# Fitting a minibinder to a 30 kDa oxidoreductase subunit

How does one small protein cover a surface that is part greasy and part charged? This site on a TACK group protein containing an NADH:ubiquinone oxidoreductase 30 kDa subunit domain spans both strands and helices, with aromatic rings set among acidic and basic side chains. Burying nonpolar surface generally pays, while burying a charge without a partner is costly.

The target: MSIADEIREKLRETLKDDYLDEKSDEYNRFYIRTHPNRIRETVKLLVDEFDGRLISISANDLGFEGFDLVYHFDFSHKEKSLHIAIKVRIPRSNPSIDSVADIAWSANWAERELMDLMGIKFVGHPDPRRLFLPYAWPSEEVA

The starting 65-residue minibinder: NDFPEPGYPSDEQLKLMHLRLLGTMLIDLAQWMREAKDAGDEARYQMWRRGFMKTEAEFIRVLNR

Folding the sequences together gives this model.
Amino acid sequence: MSIADEIREKLRETLKDDYLDEKSDEYNRFYIRTHPNRIRETVKLLVDEFDGRLISISANDLGFEGFDLVYHFDFSHKEKSLHIAIKVRIPRSNPSIDSVADIAWSANWAERELMDLMGIKFVGHPDPRRLFLPYAWPSEEVA
Amino acid sequence: NDFPEPGYPSDEQLKLMHLRLLGTMLIDLAQWMREAKDAGDEARYQMWRRGFMKTEAEFIRVLNR
């Protein structure tokens, strides 16, 4: 069973009926939709259990449909070309979602950019200058 | 069948998204290092410098993919 299969199986077990949709391509990439209120649990699973690397958060403005937020995770250190994107939809009026910057440190910068550019509120987003953990980044140690 | 079909990001687009994020982190870290240095705050300087070095290593690694 591939790492991709393990991650997707665990996500289905965790999210259950909130595993709303999945799309994949021939390049070992998976796009999985869930509800925005499951974002923290989902990111925690991908980062803490599978050492996923958050490389970006993008936002698609859908007009009256709201915003699609896409959390892009790289797993290429575990399986060649493995990429998993988590998609959530938030309403256009007062768009907000819980921050994941305490789980994935790069999210601090990614979320700030979206707050600045799109006006999306990330609830609990900390000032990065107040976050101090000696090894908040994924390990980069060479053997 | 409502799944969006407009193109997946290519490998090159994902690389650029990642480099852009890492680049913004490097800019902030460099500024915070300068501020700490100017203030004589050696502990904060070394903290940000370690973060800068790790972020720079990842940037270079991604760039060379």

Each step alters the best design so far, called the parent. All structures and binding effects here are model predictions, and experiments might show something different.

1. In what direction, if any, would G51K move binding? Upward, in the prediction. The glycine in the binder's second helix only grazes target W137, whereas lysine rests against target W105. The binder shifts, and its M25 reaches that ring too. Lysine's long hydrocarbon stem plausibly supplies packing that glycine cannot. G51K joins the parent.

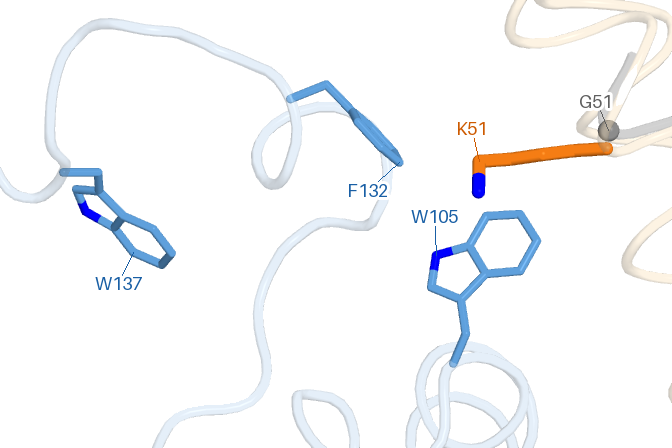
G51K, with the old residue in gray, the new one in orange and target W105, F132 and W137 in blue. Each close-up shows one of several predicted models, with close polar atoms joined by dashes; the text counts only contacts that most of the models share.

2. Briefly: L14E and binding? It is predicted to impair it severely. Leucine in the binder's first helix lies against target H72 and H83. In a shifted pose, glutamate forms a salt bridge with target R29, touches I55 and hydrogen-bonds to H83, while binder P9 leaves target H72. The new bonds may not repay the cost of stripping water from a carboxylate. Leucine stays.

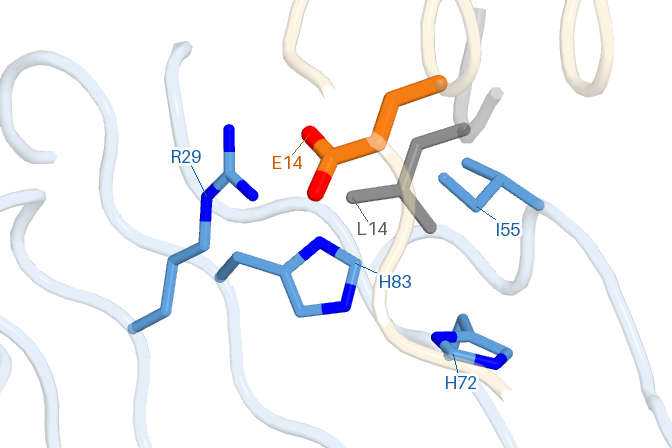
L14E beside target R29, I55, H72 and H83.

3. Is the interaction likely to be reinforced by L21V? No, it is expected to be undermined. From the first helix, leucine reaches target I55, W109 and A110; valine meets only S56. Valine is also nonpolar but seems too short to span the patch, so the parent stands.

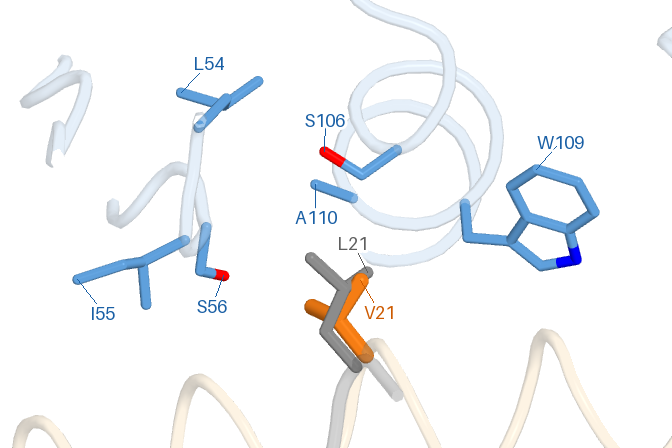
L21V among target L54, I55, S56, S106, W109 and A110.

4. Suppose someone swaps in L21Q. Would that be an upgrade for binding? No, a predicted downgrade. Glutamine merely brushes leucine's partners and the nearby serines, the pose moves, and binder M17 loses target S56. A polar amide appears to suit this largely nonpolar spot poorly, and it is dropped.

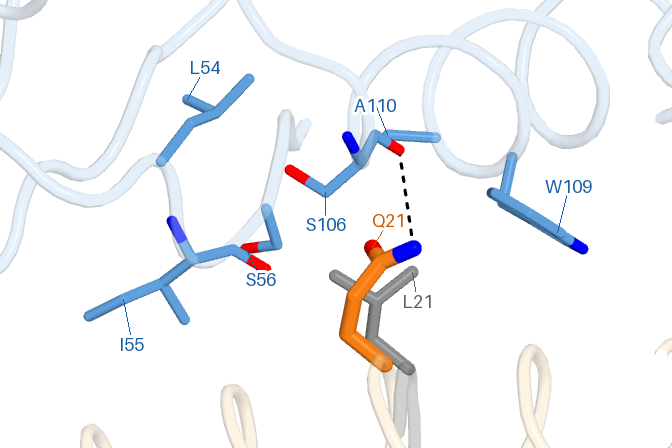
L21Q with target L54, I55, S56, S106, W109 and A110.

5. Which way, if any, would T24W move binding? Downward, as modelled. The first-helix threonine skims target W109, while tryptophan leans on target E113 and the binder repositions. A bulky ring against a carboxylate is probably a poor return for that disturbance. The parent is unchanged.

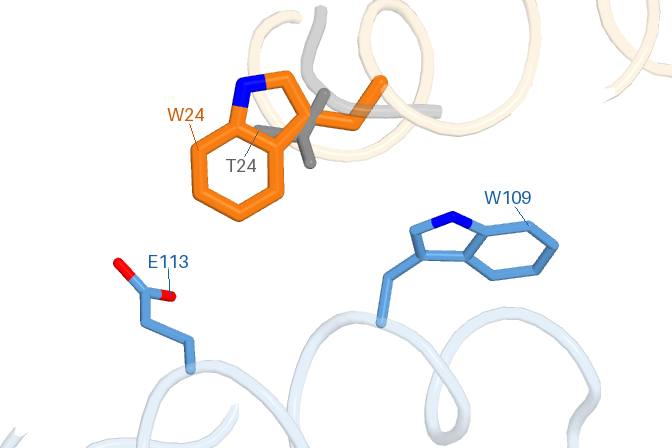
T24W near target W109 and E113.

6. In short, what does E5W do for binding? It improves it, by prediction. Glutamate in the binder's N-terminal loop hardly reaches target K23, but tryptophan settles against Y31, V70 and K87 on the target's strands. Binder F3 and P4 now engage target K23, and binder Y8 hydrogen-bonds to target H72, although binder P9 loses its backbone bond to target R29. The broad ring may anchor the whole loop. E5W is carried forward.

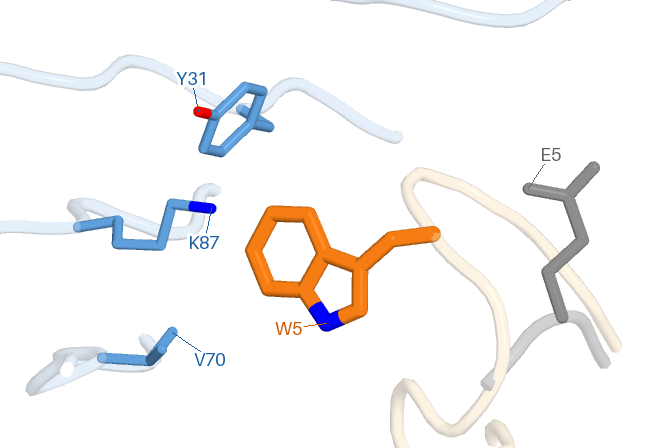
E5W against target Y31, V70 and K87, with the old binder laid onto the new pose.

7. Is L21S/R61G likely to reinforce the interaction? No, the prediction has it badly undermined. Serine gives up leucine's packing against target W109 and A110. In the second helix, glycine removes a positive charge near target R53 and makes no lasting contact. Lost packing may outweigh any relief from repulsion, though glycine could also loosen the helix. Neither replacement is kept.

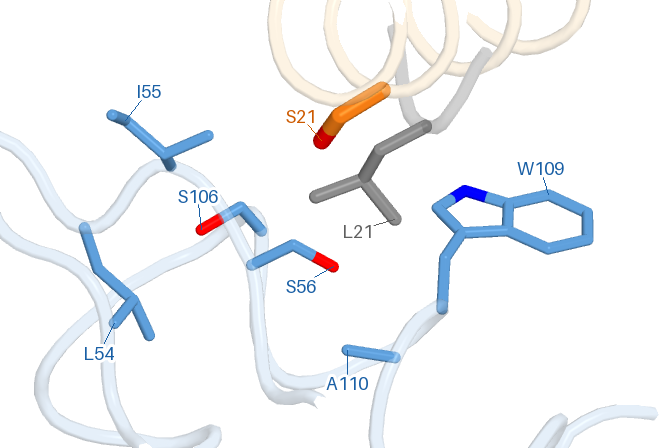
L21S amid target L54, I55, S56, S106, W109 and A110.

8. Suppose L21F goes in. Is that an upgrade? No, a steep computed downgrade. Leucine sits against target W109 and A110, but the phenylalanine variant cannot be placed reliably, so there are no new contacts to explain the result. The rigid ring may simply not fit. Leucine remains.

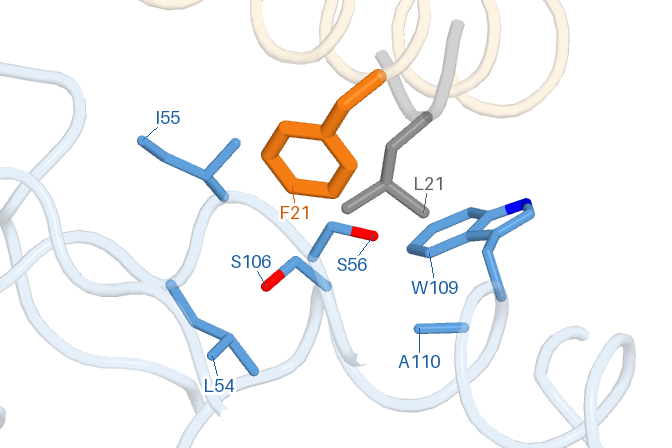
L21F shown with target L54, I55, S56, S106, W109 and A110.

9. In what direction would L14E/R50A send binding? Sharply downward, the model suggests. Glutamate again trades target H72 for R29, I55 and H83; the pose shifts, and binder W5 loses target V70. Position 50 in the second helix has no stable target contact before or after. Step 2 makes glutamate the likelier cause, and the pair is discarded.

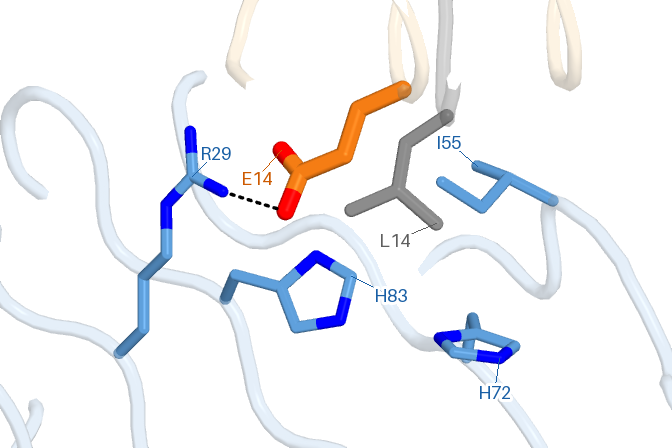
L14E with target R29, I55, H72 and H83.

10. Briefly: P9L/M47Q and binding? The pair is expected to impair it. The loop proline's packing on target H72 gives way to a backbone hydrogen bond with target R29. In the second helix, methionine rests on target F132, while glutamine only grazes L133. The binder moves, and its W5 loses target K87. Either loss of nonpolar packing could matter, and the parent stands.

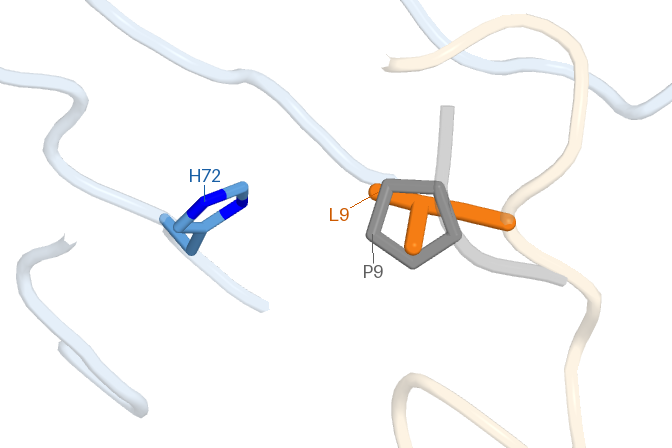
P9L beside target H72, with the old binder superimposed on the new pose.

11. Would L21A be likely to strengthen the interaction? No, it greatly weakens it in the model. Alanine abandons target W109 and A110 and scarcely meets I55. Binder D28 also loses its hydrogen bond to target W109, and binder M47 leaves target F132. A lone methyl group probably leaves a hollow, so leucine is retained.

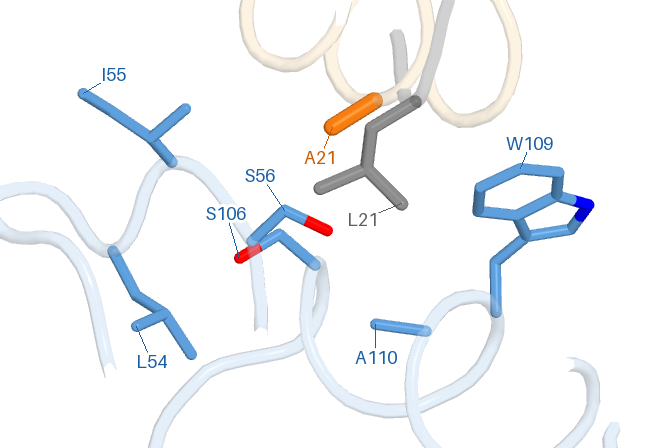
L21A facing target L54, I55, S56, S106, W109 and A110.

12. Say W5K is swapped in. Would binding get an upgrade? No, a predicted downgrade. Tryptophan covers target Y31, V70 and K87, whereas lysine finds no steady partner. The pose changes, and binder F3 and P4 let go of target K23. This supports the idea that the ring steadies its neighbours, and the parent keeps it.

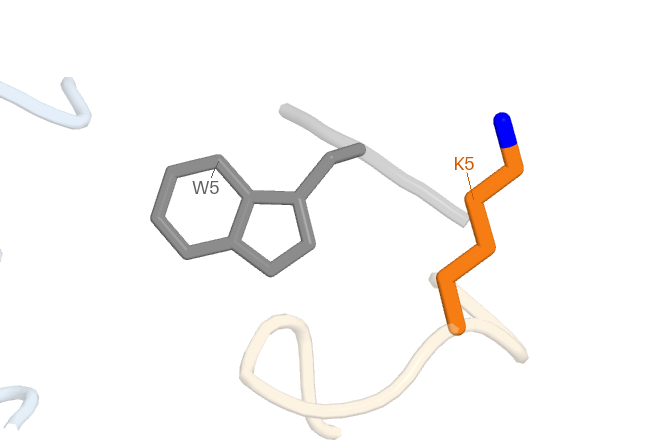
W5K, with the old binder laid onto the new pose and no target residue near enough to draw.

13. Where, if anywhere, would E58F take binding? Far downward, as computed. This second-helix glutamate forms a salt bridge with target R53, despite lying near the like-charged target D74. Phenylalanine still touches that arginine, but the binder shifts and its F3, P4 and W5 lose contacts. The charge pair seems worth more than the ring's packing. Glutamate stays.

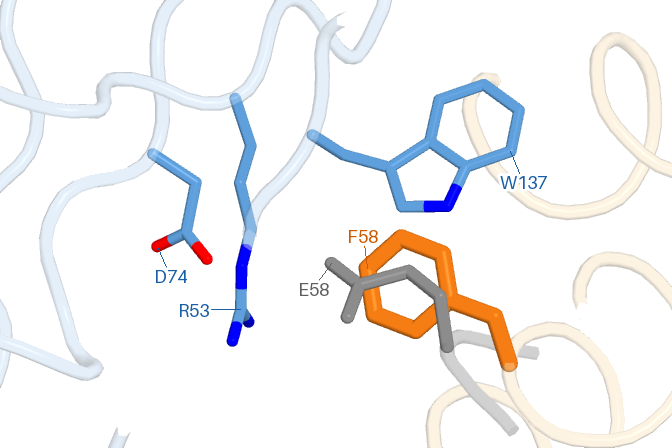
E58F near target R53, D74 and W137.

14. In brief, how does T24S/R65Q affect binding? Predicted binding improves. Serine, like threonine, only skims target W109. At the binder's C-terminus, glutamine gives up arginine's salt bridge to target D74 and hydrogen bond to S76. Binder L21 regains target I55, which may help, but the contacts do not clearly explain the gain or single out either replacement. Both enter the parent.

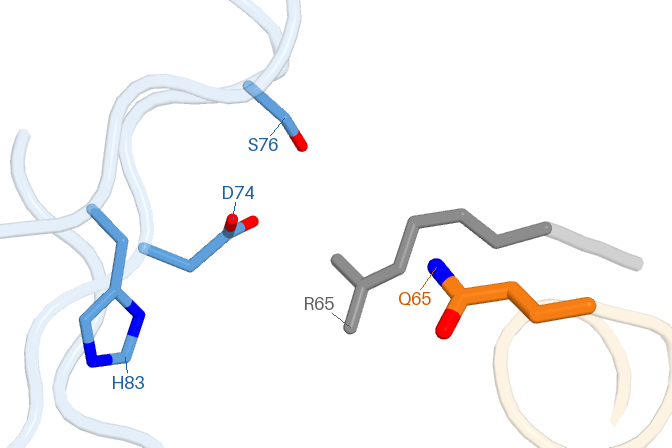
R65Q with target D74, S76 and H83.

15. Is the interaction likely to be reinforced by P4G/Y8M? No, it is predicted to be heavily undermined. Glycine loses proline's backbone bond to target K23 and its packing on Y31. Methionine touches target R29, Y31 and H83 but lacks tyrosine's hydrogen bonds to H72 and H83. The pose shifts, and binder W5 leaves target I32 and A85. A floppier loop and the missing hydroxyl could both contribute; neither replacement survives.

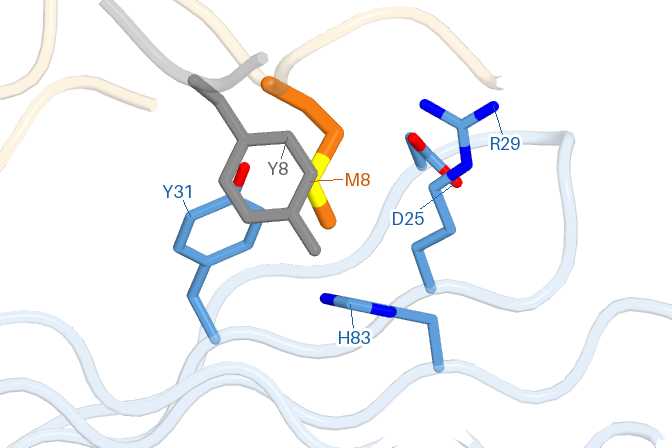
Y8M among target D25, R29, Y31 and H83, with the old binder overlaid on the new pose.

16. Suppose someone tries L21R. Is it an upgrade? No, a modelled downgrade. Arginine keeps target W109 and A110, loses I55, and adds a hydrogen bond to S56 and a salt bridge to E113. Meanwhile binder F3 changes partners and binder W5 loses target I32 and A85. The stem may imitate leucine while the charged tip is costly to bury. The parent holds.

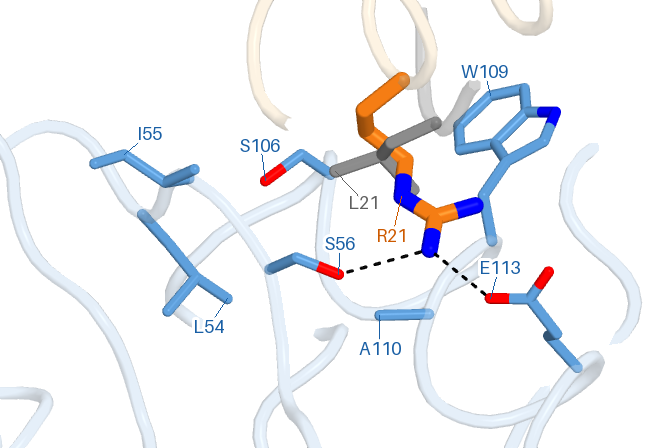
L21R with target L54, I55, S56, S106, W109, A110 and E113.

17. In what direction, if any, would Y8L/H18L move binding? Steeply downward, by prediction. Leucine at binder position 8 retains only target Y31, losing both histidine hydrogen bonds. At position 18 in the first helix, leucine keeps target I55 and adds W137. The shifted binder gains contacts around that tryptophan but sheds others along its N-terminal loop, apparently a poor trade, though the two replacements' effects cannot be separated. Both are dropped.

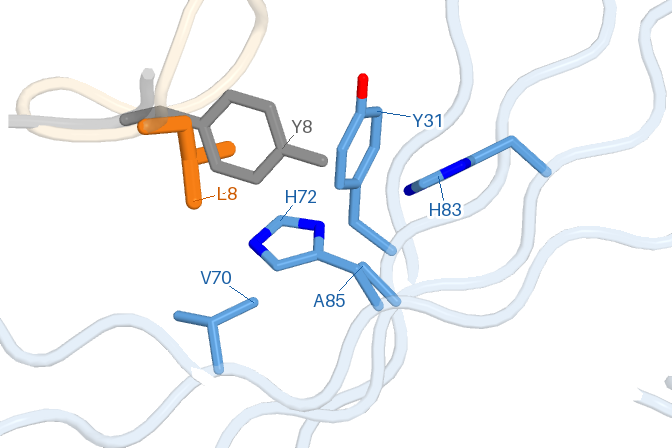
Y8L beside target Y31, V70, H72, H83 and A85.

The best design comes from step 14 and carries E5W/T24S/G51K/R65Q. It is predicted to bind far better than the start, with a confidently modelled interface.

Its sequence: NDFPWPGYPSDEQLKLMHLRLLGSMLIDLAQWMREAKDAGDEARYQMWRRKFMKTEAEFIRVLNQ

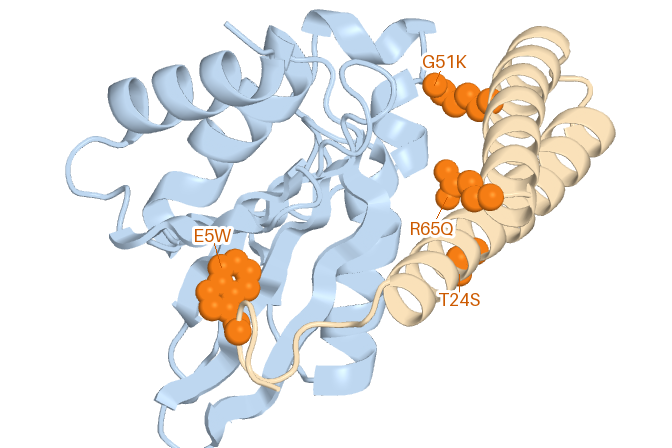
The final complex, with the target in pale blue, the binder in pale orange and side chains that differ from the start as orange spheres.

So what does this target want? Along its strands, the predictions favor an aromatic binder loop: tryptophan at position 5 against target Y31, V70 and K87, and probably tyrosine at 8, bonded to target H72 and H83, with the nearby prolines intact. In the binder's first helix, they favor leucine over glutamate at 14, and leucine at 21 over every smaller, aromatic, polar or charged alternative tried. Position 24 does better small than bulky.

In the second helix, the predictions favor lysine at 51 against target W105 and F132, and glutamate over phenylalanine at 58. Binder M25 and W32 add packing on the target's tryptophans, and binder D11, R20, D28 and E35 supply salt bridges, although no step tests them. The trade to avoid is giving up well-fitted nonpolar packing, or unsettling the loop, for an extra salt bridge or hydrogen bond.